The binder covers a mostly helical face of an RNA-binding protein from Cytophagales, where aromatic and aliphatic side chains lie among charged ones. It starts as an 82-residue minibinder with two helices.

Target: MNKFKPRYTERTRNQSTSSVKEVLEKYLEIYRLKESFDETYVTAHWEKIMGKPIASRTTSVFVKGNTLYVQLDSAPLREELVRAKGKILEMVNAEMGKTLVTDIVYF

Starting binder: MSERERRRRERLRRKLQRQEELFRAGREDLEAIIREYEDHFRANGGRGSAENLQEYRIYKAIHGEVARAIERIREAKRELSQ

Nothing here has been made or tested: structures and outcomes alike are computed. Each round applies swaps to the binder and compares the result with the incumbent, the best design so far.

## Round 1

Q: Is Ile33→Leu + Glu36→Ala bad news for binding?

A: Yes, bad news, as predicted. In the first helix, Ile33 only grazes target Lys26, and Glu36 has no lasting partner. Both replacements rest against target Pro6, so these new contacts don't explain the decline.

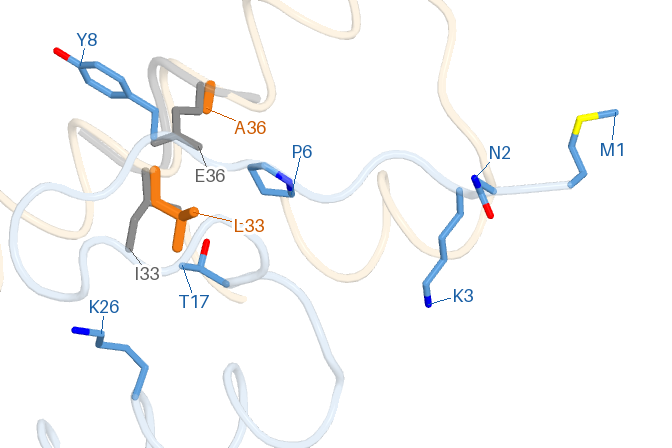
Ile33→Leu + Glu36→Ala with target Pro6, Tyr8 and Lys26; old side chains are gray, new ones orange and target residues blue. Dashes in these pictures mark polar contacts in a single prediction; a bond that most other predictions lack is treated as absent in the text.

## Round 2

Q: Any binding penalty from Ile33→Phe + Glu55→Asp?

A: Yes, a large predicted penalty, and no reliable binding pose. Glu55, in the second helix, lies against target Val23. Aspartate may be too short to reach, or phenylalanine too bulky at 33.

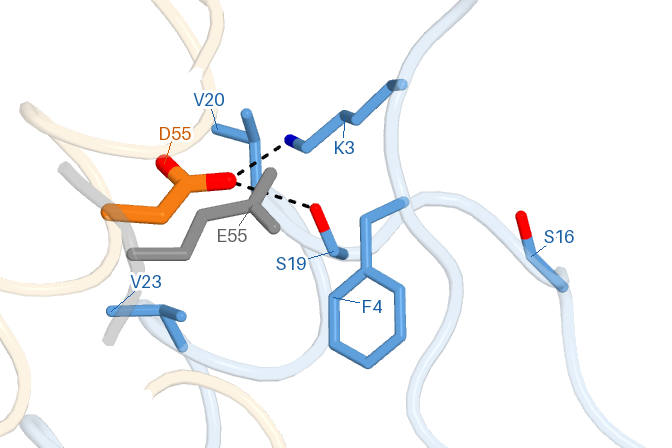
Glu55→Asp with target Ser19, Val20 and Val23.

## Round 3

Q: Is binding diminished in the Phe23→Ile + Glu51→Met variant?

A: Yes, sharply diminished in the model, which cannot place the binder with confidence. Phe23 covers target Leu33 and Lys34, while Glu51 merely brushes target Ser16. Losing the broad ring is the likelier cause, though neither swap is tried alone.

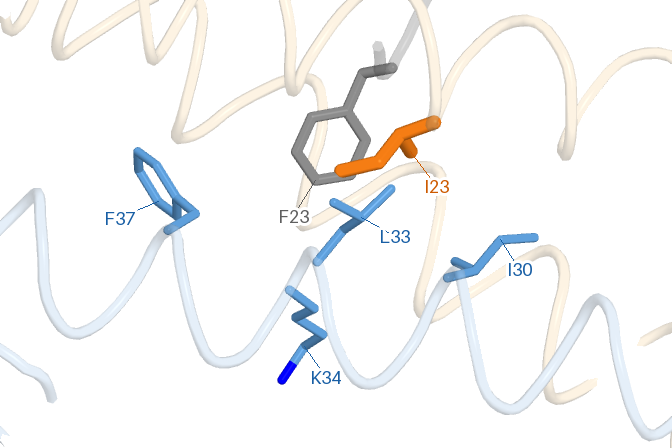
Phe23→Ile with target Leu33, Lys34 and Phe37.

## Round 4

Q: Does Gln19→His + Glu51→Lys make a better or a worse binder?

A: A far worse one, by prediction, with an uncertain pose. Gln19 hydrogen-bonds to target Ser36 and Thr40 and leans on target Phe37. A rigid histidine may miss that geometry, although the charge reversal at 51 could contribute.

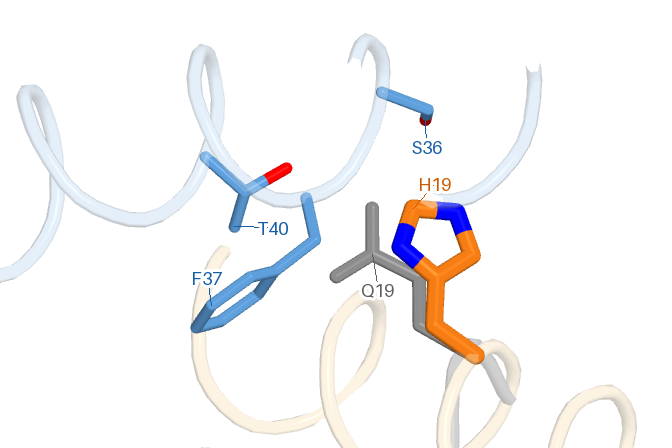
Gln19→His, laid onto the earlier design's pose, with target Ser36, Phe37 and Thr40.

## Round 5

Q: With Leu16→Thr + Leu80→Met, should we expect improvement?

A: No, expect a steep decline; no convincing complex emerges. Leu16 sits against target Phe37 and Thr40, and Leu80 against target Ala44. Small, polar threonine may underfill its spot, and flexible methionine may fit less snugly.

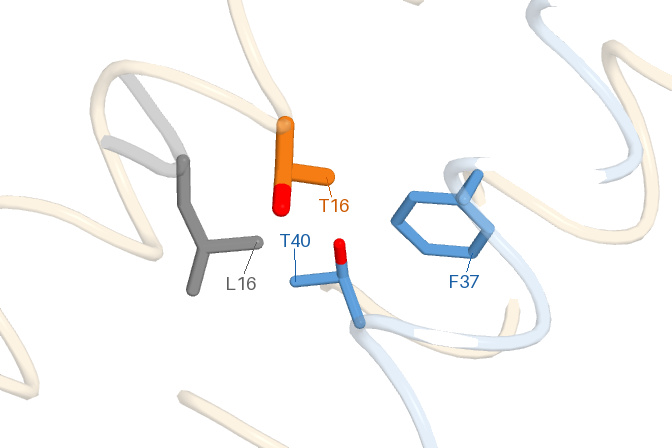
Leu16→Thr with target Phe37 and Thr40.

## Round 6

Q: Is Asp29→Ala bad news for binding?

A: Yes, the prediction is worse. Binder Asp29 forms a salt bridge with target Lys26, whereas alanine touches target Tyr8. That small nonpolar contact apparently cannot replace the charge pair.

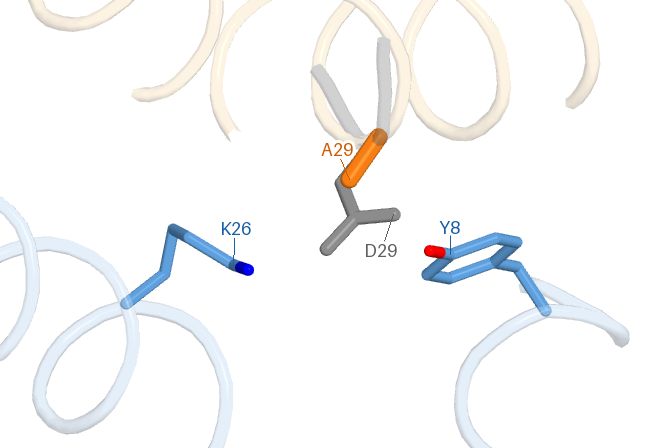
Asp29→Ala with target Tyr8 and Lys26.

## Round 7

Q: Any penalty from Ile62→Thr + Glu65→Lys?

A: Yes, a heavy computed penalty, leaving the pose in doubt. Ile62 nestles against target Tyr27 and Ile30, and Glu65 pairs with target Lys34. A hydroxyl in a greasy patch or a lysine facing a lysine could each be responsible.

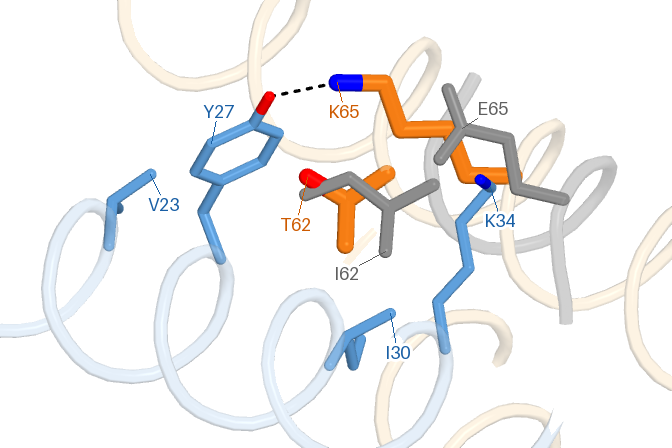
Ile62→Thr + Glu65→Lys with target Tyr27, Ile30 and Lys34.

## Round 8

Q: Is binding diminished in the Asp29→Glu + Tyr37→Arg variant?

A: No, predicted binding is enhanced, and this becomes the incumbent. Binder Glu29 keeps the bridge to target Lys26, despite nearing the target's own Glu29. Position 37 trades target Phe4 for Tyr8 and approaches the like-charged Arg11.

Elsewhere, binder Asn52 leaves target Phe4, Glu55 hydrogen-bonds to target Ser19, and Glu79 pairs with target Lys48. Those gains may outweigh the repulsions, but neither swap can take sole credit.

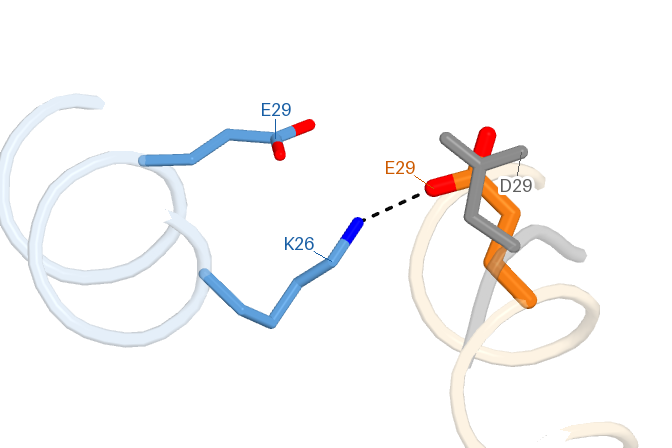
Asp29→Glu with target Lys26 and Glu29.

## Round 9

Q: Does Asn52→Ala + Glu65→Arg make a better or a worse binder?

A: A much worse predicted binder, with no dependable pose. Asn52 now hydrogen-bonds to target Tyr8, Glu10 and Arg11, which alanine's side chain cannot do. Arginine at 65 may also repel target Lys34.

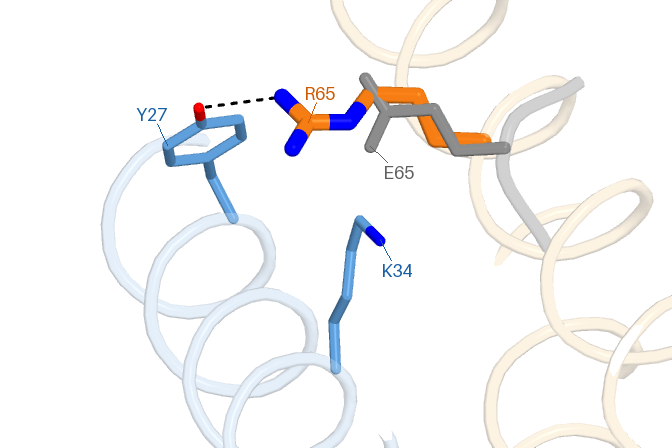
Glu65→Arg with target Tyr27 and Lys34.

## Round 10

Q: If we introduce Arg8→Glu + Ala69→Met, should the binder improve?

A: Yes, improvement is expected, and both swaps carry forward. Position 8 gives up its hydrogen bond to the backbone of target Thr43, keeping only a glancing touch. Met69 reaches target Lys34 and Phe37 where alanine made no steady contact, and binder Ala76 also meets that Phe37. The added packing plausibly helps, though the swaps aren't separated.

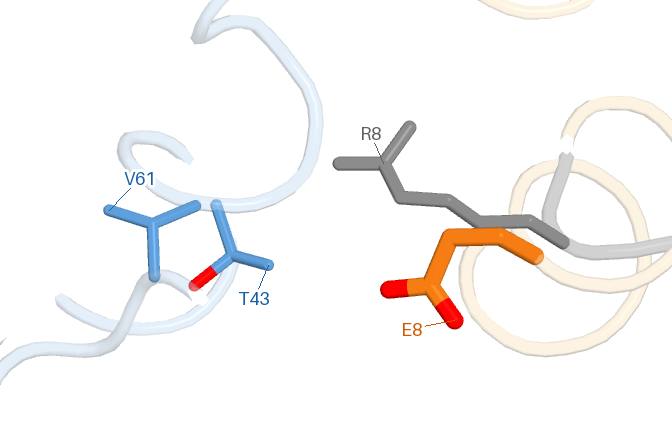
Arg8→Glu with target Thr43 and Val61.

## Round 11

Q: Is Ala76→Ser bad news for binding?

A: No, the model says good news, making this the incumbent. Serine keeps alanine's contacts with target Phe37 and Tyr41, and adds packing and a hydrogen bond to target His45. Binder Glu79 loses its bond to that histidine, and Glu51 leaves target Ser16. A small hydroxyl seems well suited to this spot.

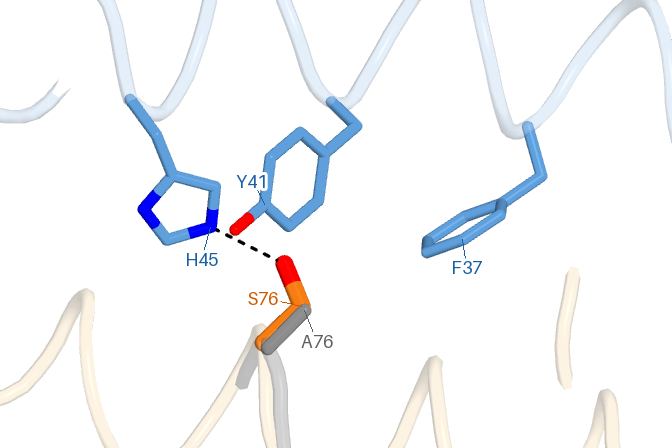
Ala76→Ser with target Phe37, Tyr41 and His45.

## Round 12

Q: Any binding penalty from Leu80→Asn?

A: Yes, a large one is predicted. Leu80, near the binder's end, covers target Ala44 and His45; asparagine holds on to neither. The pose shifts, with Leu12 losing target Thr43 and Ser76 its packing against target Tyr41 and His45. The leucine appears to be a hydrophobic anchor.

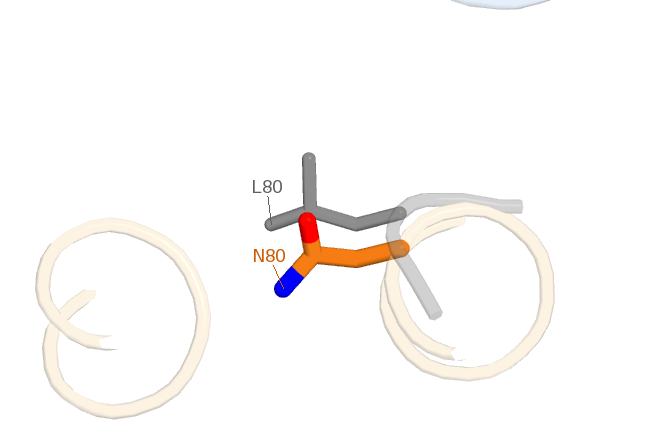
Leu80→Asn, with the old binder laid onto the new pose and no target residue close enough to draw.

## Round 13

Q: Is binding diminished in the Glu36→Leu + Met69→Leu variant?

A: Yes, diminished in the prediction. Position 36 loses a faint touch on target Arg7. Leu69 keeps target Lys34 but misses Phe37, and binder Glu55 drops its hydrogen bond to target Ser19. Which loss matters is unresolved.

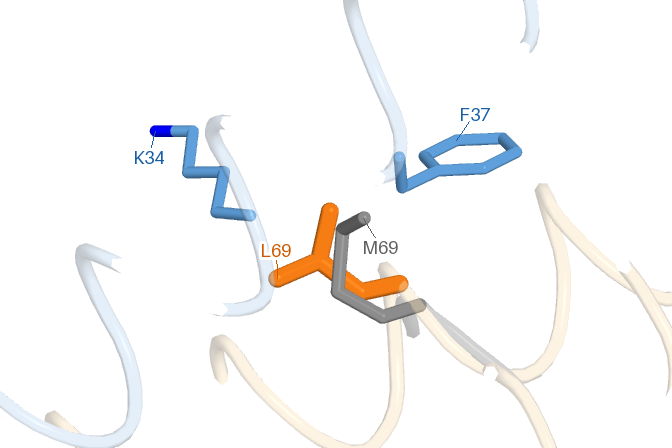
Met69→Leu with target Lys34 and Phe37.

## Round 14

Q: Does Met69→Phe make a better or a worse binder?

A: Neither; predicted binding stays comparable, so Met69 remains. The ring meets the same target Lys34 and Phe37, and binder Glu79 regains its bond to target His45. There seems to be room for a ring, but no reward.

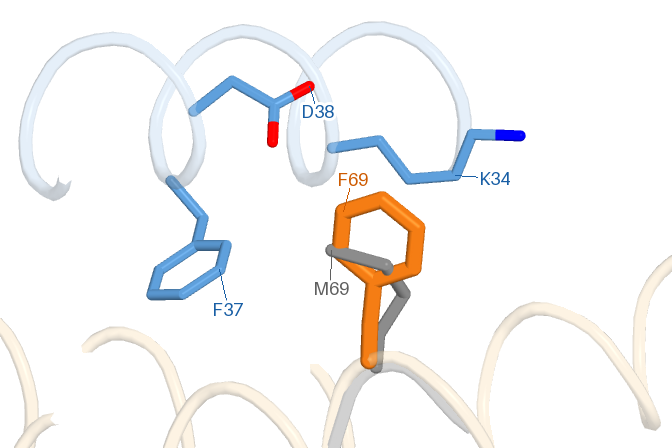
Met69→Phe with target Lys34, Phe37 and Asp38.

## Round 15

Q: With Glu51→Arg + Glu65→Leu, should we expect improvement?

A: No, expect no meaningful change; the incumbent stands. Position 51 moves from target Arg13 to Val20. Leu65 exchanges the salt bridge for packing against target Ile30 and Lys34, while binder Arg72 ends up near that lysine's positive charge. Nonpolar contact can apparently stand in for the bridge.

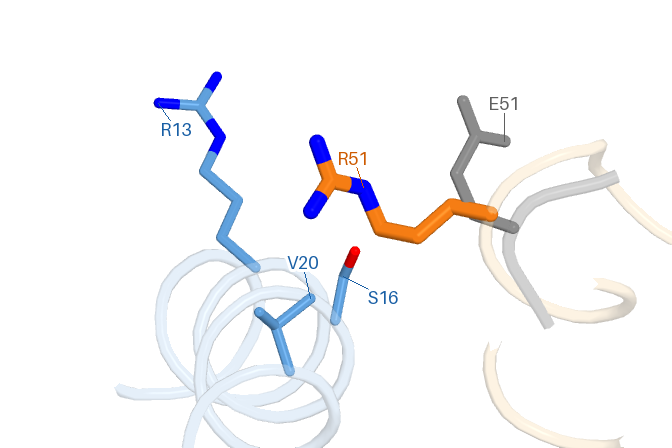
Glu51→Arg with target Arg13, Ser16 and Val20.

## Round 16

Q: Is Leu22→Glu + Met69→Gln bad news for binding?

A: Neither good nor bad in the model, and neither swap is kept. Glu22 touches target Leu33 as leucine did. Gln69 keeps target Lys34 but loses Phe37, suggesting that this lost contact alone doesn't explain round 13.

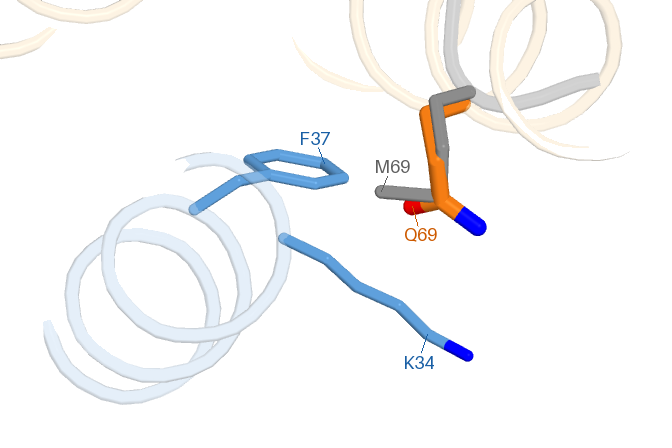
Met69→Gln with target Lys34 and Phe37.

## Round 17

Q: Any penalty from Ile62→Val?

A: Yes, a severe predicted penalty. The pose shifts, taking position 62 from target Tyr27 and Ile30 to Val20, Val23 and Leu24. Binder Glu55 loses its bond to target Ser19, and Ser76 leaves target Tyr41. Valine is only a carbon smaller, so precise fit probably matters as well as hydrophobicity.

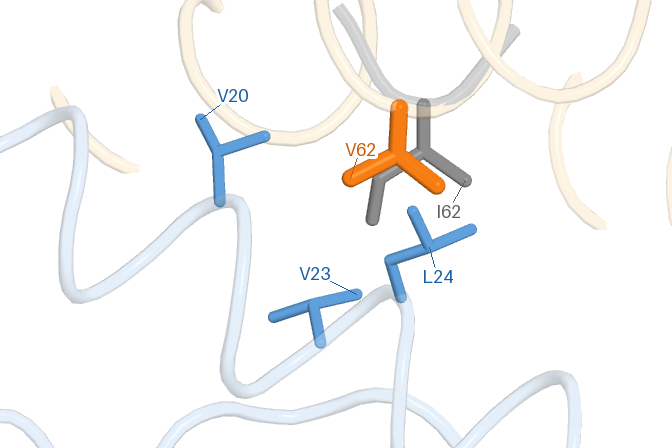
Ile62→Val, with the old binder laid onto the new pose, beside target Val20, Val23 and Leu24.

## Round 18

Q: Is binding diminished in the Glu36→Asp + His40→Thr variant?

A: No, computed binding is about the same, and the incumbent stays. Glu36 skims target Arg7, and His40 hydrogen-bonds to target Glu10. Neither replacement keeps a steady contact, so these loop interactions look dispensable.

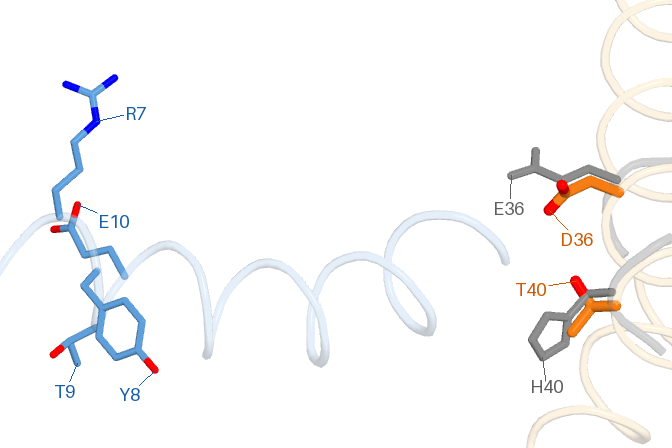
Glu36→Asp + His40→Thr with target Arg7, Tyr8, Thr9 and Glu10.

## What the target wants

The overall best comes from round 11, carrying Arg8→Glu + Asp29→Glu + Tyr37→Arg + Ala69→Met + Ala76→Ser. It is predicted to bind far better than the start, with a confidently modelled interface.

Final binder: MSERERRERERLRRKLQRQEELFRAGREELEAIIREREDHFRANGGRGSAENLQEYRIYKAIHGEVARMIERIRESKRELSQ

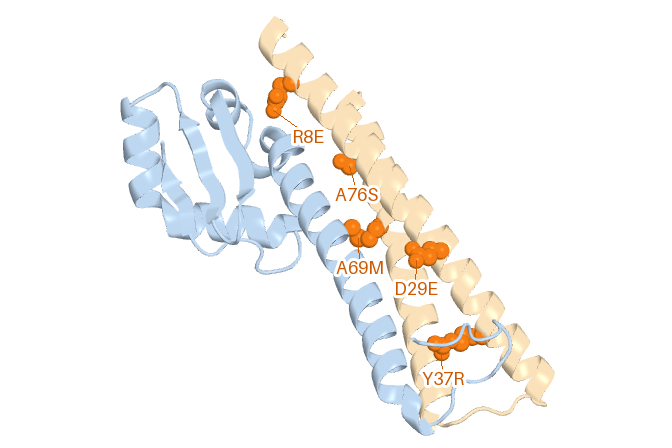
The final complex, with the target pale blue, the binder pale orange and side chains that differ from the start as orange spheres.

The predictions favor well-fitted hydrophobic anchors on the binder: Ile62 against target Tyr27 and Ile30, and Leu80 against target Ala44 and His45. They also favor an acid at 29 for target Lys26 and a serine at 76 for target His45.

Evidence from paired swaps, which is less direct, supports keeping binder Leu16, Gln19 and Phe23 along the stretch from target Leu33 to Thr40, with Asn52 and Glu55 as hydrogen-bonding partners near the target's N-terminal end. Binder position 69 accepts methionine or phenylalanine, while 22 and 40 seem forgiving.

The predictions argue against shrinking binder residue 62, putting polar asparagine at 80, removing the charge at 29 and, more tentatively, placing a positive charge at 65 opposite target Lys34.